# Nanobody design against a bacterial transferase hexapeptide repeat protein

Target, from Bacillota (possibly a single domain): MCNYDNVILDIAPVTIGNHCMLATHVQIYSAYHPLDPAGREAFIGLGKPVTLGDDVWVGGGSVILPGVTLGNNVIVGANSTVTKSFGDNVIIAGNPARILRENPNKFQK

Starting nanobody, numbered sequentially like the target: QVQLVESGGGVVQAGGSLRLSCAASGSDVIFLPMAWYRQAPGNVRRLVAAINALDGDTNYEDSVRGRFTISRDNAENTVSLQMNSLKPEDTAIYYCNVLWFNLRRLEMESSWGQGTQVTVSS

In silico complex, binder last:
């Protein structure tokens, strides 16, 4: 991660595999942080780990929410909000993110 | 912005039931966990129940577990609280709290309803 606006909020684990790239302004949340302190206390119990597999590329301005698991060889289009998990070899985008197509690129190195 | 409409409060005898409802609406938002809080006179606002949007996991305050059920209608973005076996100590103002992701500011925010009174008598 070489850009200033990437945010990883890590109350529960965030695991990122090999050969991943996060573009600018990517946010990864493993916890919920509402402004109200009482709400933050309650919603912390609802946080869940985030896992990105190998060869995952996350386009700029995208957000990954608590509990999401992305498989291997996944591309997240720019300005996407990932609210659920996706398996291997997909290109996803949107708010909320959906599968656009299979990722034919099997690059391993 | 998010708008919340709460309903379902009222006066009920001990042992009775009530169902609270909170409908959330807004543009450029993704709705996240929703919760019910309550505040008795002279006390701080405390969590009653919460439901996670992603997987539907729930969290209950110990004193309501088994008596209250939180549920969510994803099509209507409505969270409900079914309150059974009500006791006088359940008397409070009940507030809906909704967590949402602001697609314009790219921030996680929460919104509170105006509150609905629940009074359990006798």
């Amino acid at each position: 991660m070489c850009n200033y606006d990437n945010v990883i909020l890590d109350i529960a684990p965030v695991t990122i595999g090999n050969h991943c790239m996060l573009a600018t302004h990517v946010q990864i949340y493993s916890a919920y942080h509402p402004l109200d302190p009482a709400g933050r206390e309650a919603f912390i119990g609802l946080g869940k780990p985030v896992t990105l597999g190998d060869d995952v590329w996350v386009g700029g301005g995208s957000v990954i929410l608590p509990g999401v698991t992305l498989g291997n060889n996944v591309i997240v289009g720019a300005n996407s909000t990932v609210t659920k998990s996706f398996g291997d070899n997909v290109i996803i985008a949107g708010n909320p993110a959906r599968i656009l197509r299979e990722n034919p690129n099997k690059f391993q190195k | 912005q998010v708008q919340l409409v709460e309903s379902g409060g009222g006066v009920v005898q001990a042992g009775g039931s009530l169902r609270l409802s909170c409908a959330a609406s807004g543009s450029d938002v993704i709705f996240l966990p929703m919760a019910w809080y309550r505040q008795a006179p002279g006390n701080v606002r405390r969590l009653v129940a919460a439901i996670n949007a992603l997987d539907g996991d729930t969290n209950y305050e110990d004193s309501v577990r088994g008596r209250f059920t939180i549920s969510r209608d994803n099509a209507e973005n409505t969270v409900s609280l079914q309150m059974n076996s009500l006791k006088p100590e359940d008397t409070a103002i009940y507030y809906c709290n909704v967590l949402w992701f602001n697609l314009r500011r790219l921030e996680m925010e929460s919104s509170w309803g105006q509150g609905t009174q629940v009074t359990v008598s006798s």

All structures and effects are computed, not measured, and come from comparing predicted interfaces.

## Design 1

Problem: Nanobody Ile30 contacts target Thr81, Thr83 and Pro96, Leu54 grazes target Pro66 and Thr83, and Leu99 rests against target Tyr32 and Pro34. What follows from Ile30 to Ser, Leu54 to Tyr and Leu99 to Trp?

Solution: Computed binding goes down, and no reliable pose emerges. Lost hydrophobic contact or crowding by the aromatic rings could be responsible.

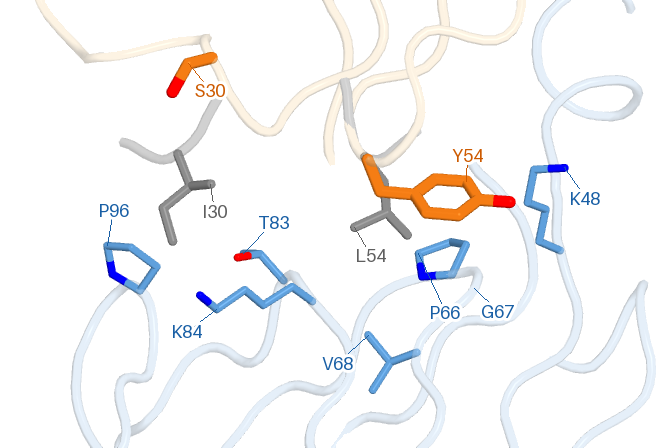
Leu54 to Tyr and Ile30 to Ser, overlaid on the earlier pose near target Pro66, Thr83 and Pro96, with old side chains gray, new ones orange and target residues blue. Only one of the repeated predictions is pictured each time, with dashes for its possible hydrogen bonds; the text goes by what most predictions agree on, which may be fewer bonds.

## Design 2

Problem: Nanobody Asp57 forms a salt bridge with target Lys48, and Met108 lies against target Tyr29, Tyr32 and His33. How do Asp57 to Asn, Leu99 to Val and Met108 to Leu fare?

Solution: Computed binding goes down, with the placement uncertain. Removing a charge while shortening hydrophobic side chains may loosen the fit.

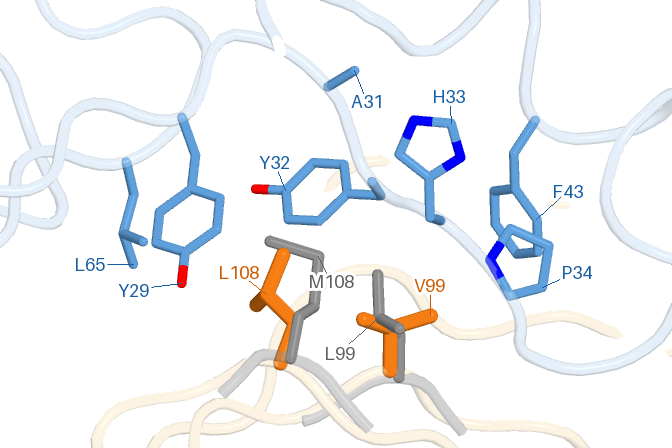
Met108 to Leu and Leu99 to Val beside target Tyr29, Tyr32 and Pro34.

## Design 3

Problem: Nanobody Leu32 touches target Tyr32, and Asp55 pairs with target Lys48. What do Leu32 to Phe, Leu54 to Val and Asp55 to Glu do?

Solution: Down goes computed binding, with no dependable pose. Each substitution keeps its chemical class, so shape may matter.

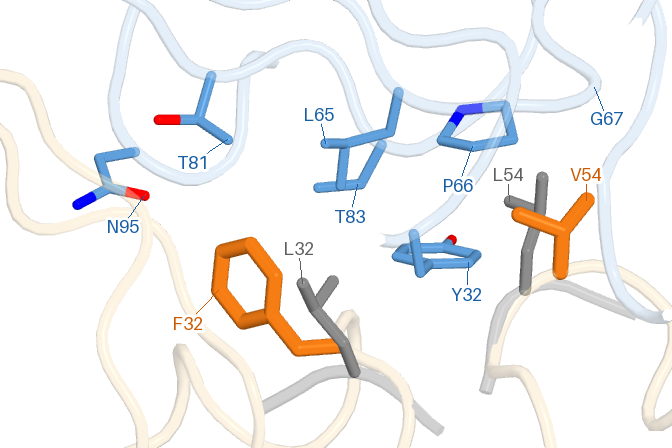
Leu54 to Val and Leu32 to Phe near target Tyr32, Pro66 and Thr83.

## Design 4

Problem: Nanobody Asn97 sits against target Phe43. Does Asn97 to His change anything?

Solution: Computed binding holds steady. Histidine meets the same ring, apparently an even trade, and the starting sequence remains the working design.

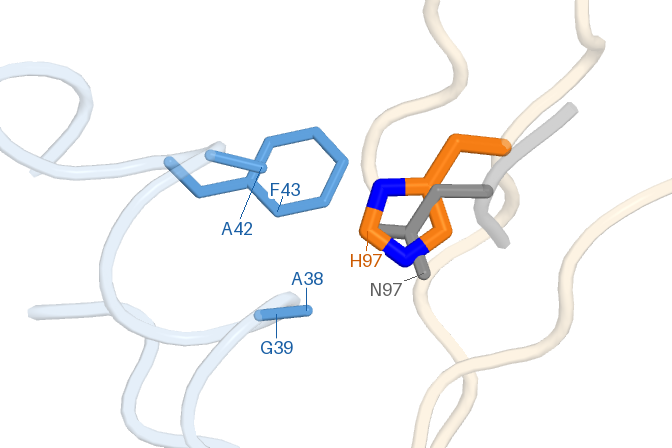
Asn97 to His beside target Phe43.

## Design 5

Problem: Nanobody Pro33 contacts target Tyr32 and Phe43, and Leu103 contacts target Asn95. What comes of Pro33 to Leu, Leu54 to Gly and Leu103 to Val?

Solution: Computed binding goes down. Without a trustworthy pose, the cause remains open.

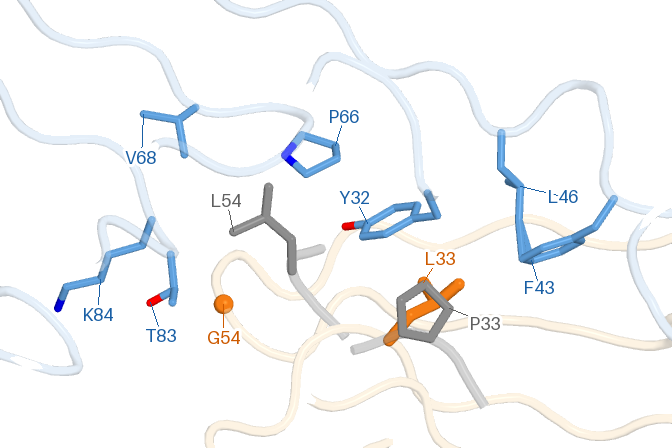
Pro33 to Leu and Leu54 to Gly near target Tyr32, Phe43 and Pro66.

## Design 6

Problem: Nanobody Ala35, like Pro33, touches target Phe43. What about Pro33 to Arg, Ala35 to Gly and Leu99 to Ile?

Solution: Computed binding goes down, and the pose is unresolved. A long, charged arginine may suit this aromatic patch poorly, though it is not tested alone.

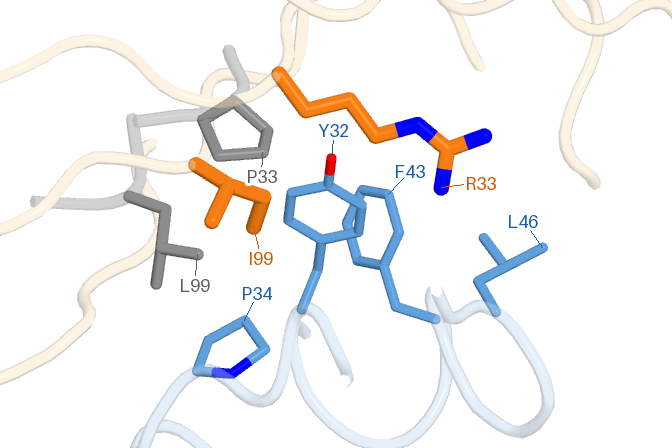
Leu99 to Ile and Pro33 to Arg near target Tyr32, Pro34 and Phe43.

## Design 7

Problem: Nanobody Met34 has no consistent target contact, while Phe101 leans on target Val63. How do Met34 to Ile, Ala35 to Met and Phe101 to Trp perform?

Solution: They send computed binding down, leaving no credible pose. Extra bulk at nanobody position 35 or 101 may not fit.

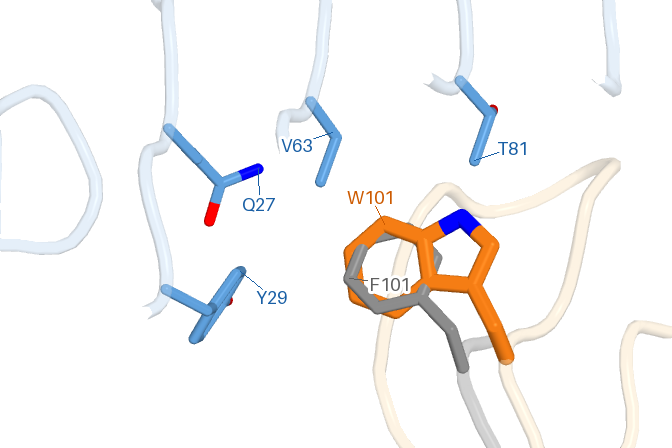
Phe101 to Trp near target Tyr29 and Val63.

## Design 8

Problem: Nanobody Asp55 and Asp57 both pair with target Lys48, and Asn59 brushes target Leu46. What follows from Asp55 to Tyr, Asp57 to Tyr and Asn59 to Gln?

Solution: Computed binding goes down, with no settled placement. Neutral tyrosines cannot form salt bridges, which plausibly contributes.

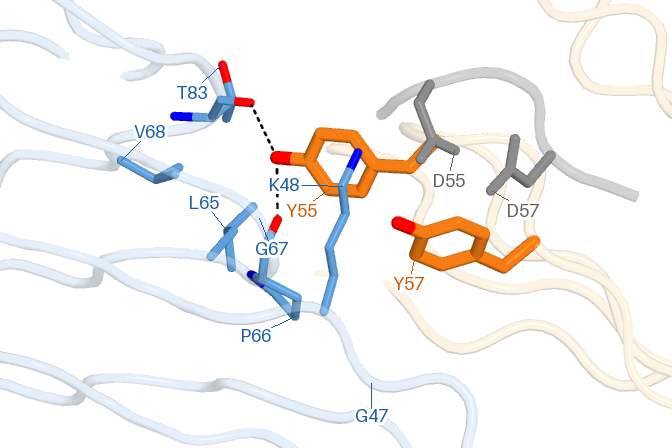
Asp55 to Tyr and Asp57 to Tyr near target Lys48.

## Design 9

Problem: Nanobody Leu106, in CDR3, hydrogen-bonds through its backbone to target Gln27. What does Leu106 to Arg do?

Solution: Computed binding goes up, making this the working design. Arginine hydrogen-bonds to target Thr81 and the backbones of Gly61 and Ser80, and lies along Asn79. Its long reach and hydrogen-bond donors probably suit these polar loops, which leucine's side chain cannot bond with. Nanobody Leu103 also gains a backbone hydrogen bond to target Asn95.

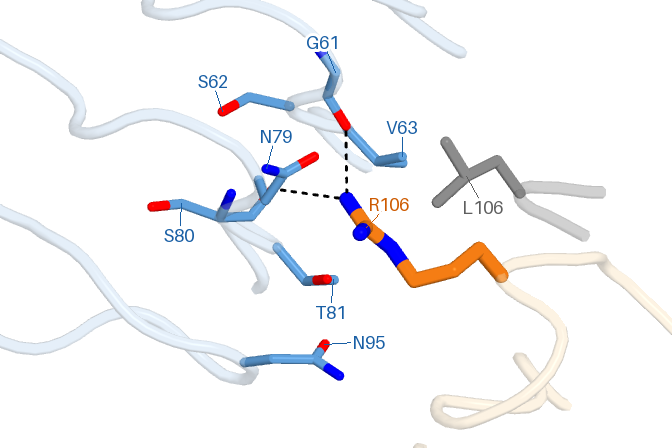
Leu106 to Arg among target Gly61, Asn79, Ser80 and Thr81.

## Design 10

Problem: Nanobody Leu103 now touches target Thr81 and Asn95, Leu32 meets target Tyr32, and Asp55 pairs with target Lys48. What comes of Leu32 to Met, Asp55 to Ser and Leu103 to Ala?

Solution: Computed binding goes down sharply, and the pose becomes unreliable. Giving up both a salt bridge and nonpolar surface may explain it.

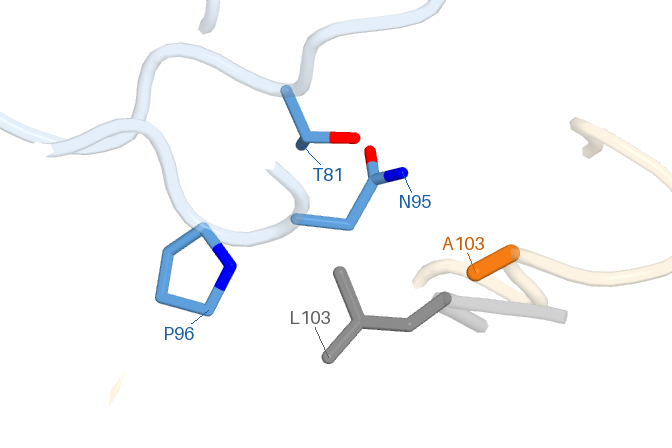
Leu103 to Ala near target Thr81, Asn95 and Pro96.

## Design 11

Problem: Nanobody Leu99 nestles among target Tyr32, Pro34 and Phe43. How does Leu99 to Thr fare?

Solution: This substitution alone sends computed binding far down, with no convincing pose. Threonine is shorter and more polar. Since designs with Trp, Val or Ile here also lose ground, albeit alongside other substitutions, the patch probably favors leucine's shape as well as its hydrophobicity.

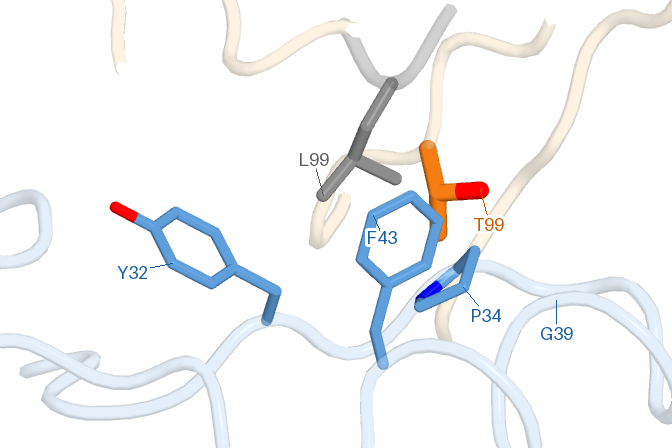
Leu99 to Thr, overlaid on the earlier pose near target Tyr32, Pro34 and Phe43.

## Design 12

Problem: Nanobody Arg105 and Glu109 skim target Leu35 and Pro34 respectively, and Ser110 hydrogen-bonds to target Asp36. What do Arg105 to Lys, Glu109 to Leu and Ser110 to Thr do?

Solution: Computed binding stays about level, so none is kept. Lys105 makes no lasting contact, Leu109 meets target Leu35, and Thr110 keeps the hydrogen bond while touching target Pro34. Nanobody Arg106 loses its bond to target Thr81, perhaps offsetting the gains.

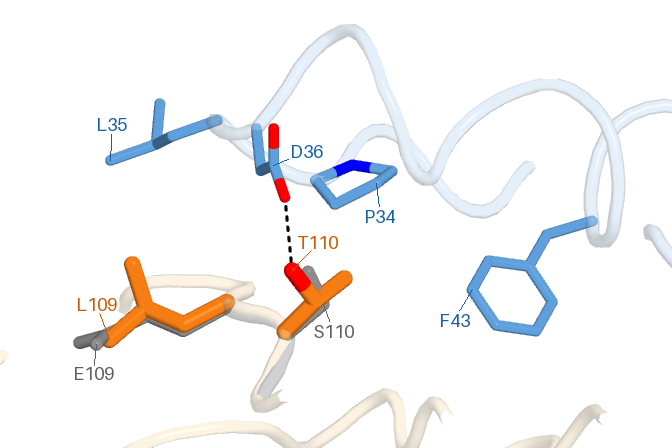
Ser110 to Thr and Glu109 to Leu beside target Pro34, Leu35 and Asp36.

## Design 13

Problem: Nanobody Ile30 touches target Thr83, Ala50 grazes target Leu46, and Arg106 bonds to target Gly61, Ser80 and Thr81. What follows from Ile30 to Thr, Ala50 to Gly and Arg106 to Tyr?

Solution: Computed binding goes down steeply, with no firm pose. Tyrosine probably cannot reproduce arginine's hydrogen bonds, though the other substitutions may contribute.

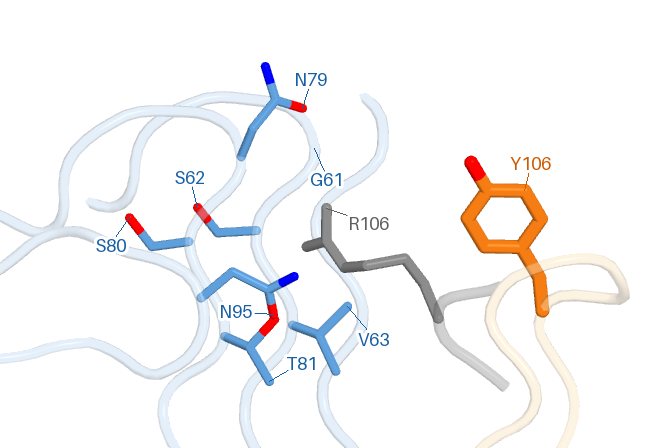
Arg106 to Tyr, overlaid on the earlier pose near target Gly61, Ser80 and Thr81.

## Design 14

Problem: Nanobody Leu32, Ala50 and Asn97 lie by target Tyr32, Leu46 and Phe43 respectively. How do Leu32 to Val, Ala50 to Leu and Asn97 to Ala perform?

Solution: Computed binding goes far down, and the placement is doubtful. Leucine may crowd position 50, or the smaller residues may leave gaps.

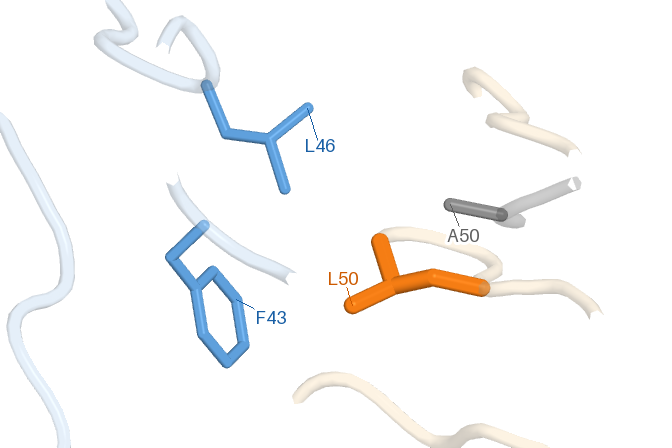
Ala50 to Leu near target Phe43 and Leu46.

## Design 15

Problem: Nanobody Pro33 contacts target Tyr32 and Phe43, Asn52 hydrogen-bonds to target Tyr32, and Phe101 covers target Val63, Leu65 and Thr81. What comes of Pro33 to Val, Asn52 to Ala and Phe101 to Met?

Solution: Computed binding goes up, and all three join the working design. Val33 keeps proline's contacts and adds target Leu46, while Ala52 and Met101 touch only lightly. Nanobody Ile30 regains target Thr81 and Pro96, and Tyr37 bonds to the backbone of target Gly39. Better hydrophobic seating may outweigh lost hydrogen bonds at nanobody positions 52 and 103, but no substitution can be credited alone.

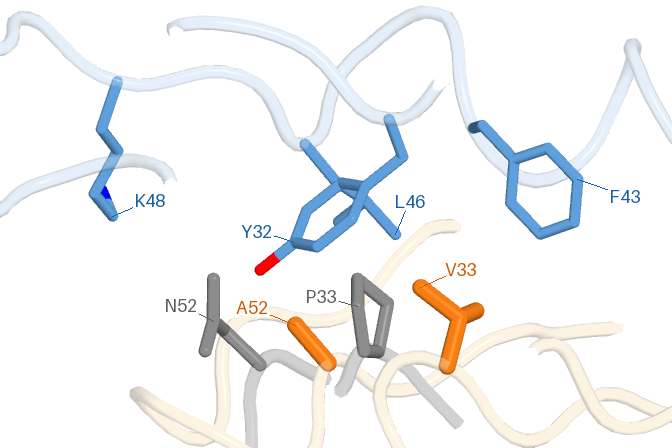
Pro33 to Val and Asn52 to Ala near target Tyr32, Phe43 and Leu46.

## Design 16

Problem: Nanobody Thr58 brushes target Leu46, Asn97 now only skims target Gly39 and Phe43, and Leu103 touches target Asn95. What do Thr58 to Ala, Asn97 to His and Leu103 to Thr do?

Solution: Up goes computed binding, and all three are kept. His97 settles against target Phe43, while Ala58 and Thr103 retain the old contacts. Nanobody Ile30, Leu32 and Tyr37 gain target Asn95, Leu65 and Ala38 respectively, though Trp112 loses a hydrogen bond to target Asp36. Histidine alone was neutral earlier, so the gain may reflect its new surroundings or the other substitutions.

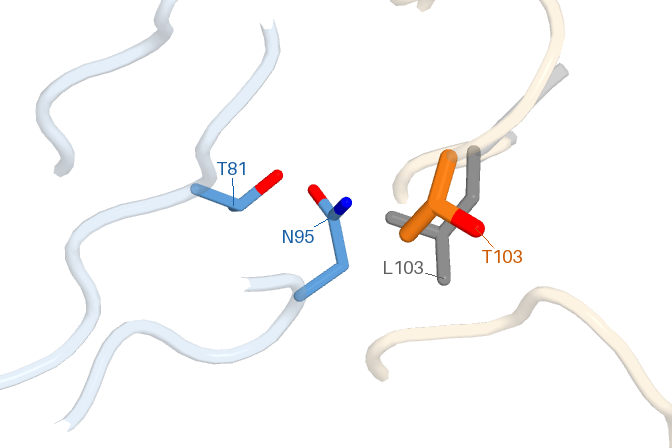
Leu103 to Thr near target Thr81 and Asn95.

## What the predictions favor

Design 16 is the best overall, with computed binding far above the start and a moderately confident predicted interface.

Final sequence: QVQLVESGGGVVQAGGSLRLSCAASGSDVIFLVMAWYRQAPGNVRRLVAAIAALDGDANYEDSVRGRFTISRDNAENTVSLQMNSLKPEDTAIYYCHVLWMNTRRREMESSWGQGTQVTVSS

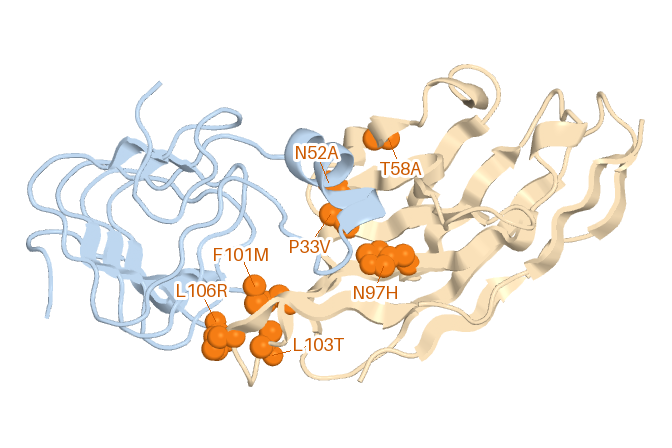
The whole final complex, target pale blue and nanobody pale orange, with side chains that differ from the start as orange spheres.

The predictions favor close-fitting nonpolar side chains around target Tyr32, Pro34, Phe43 and Leu46. Nanobody Leu99 has the clearest support, accompanied by Leu32, Val33, Met108 and small alanines at 35, 50 and 52. Nanobody Ile30 adds nonpolar contact near target Thr83 and Pro96.

The target's loops around Gly61, Ser80 and Thr81 favor a long hydrogen-bond donor, supplied by nanobody Arg106. Target Lys48 appears to suit aspartates at nanobody positions 55 and 57.

Above all, the predictions argue against a small polar residue at nanobody position 99. Replacing Arg106, removing the aspartates or adding bulk at 35 or 50 also looks unfavorable, though that evidence comes only from combined substitutions.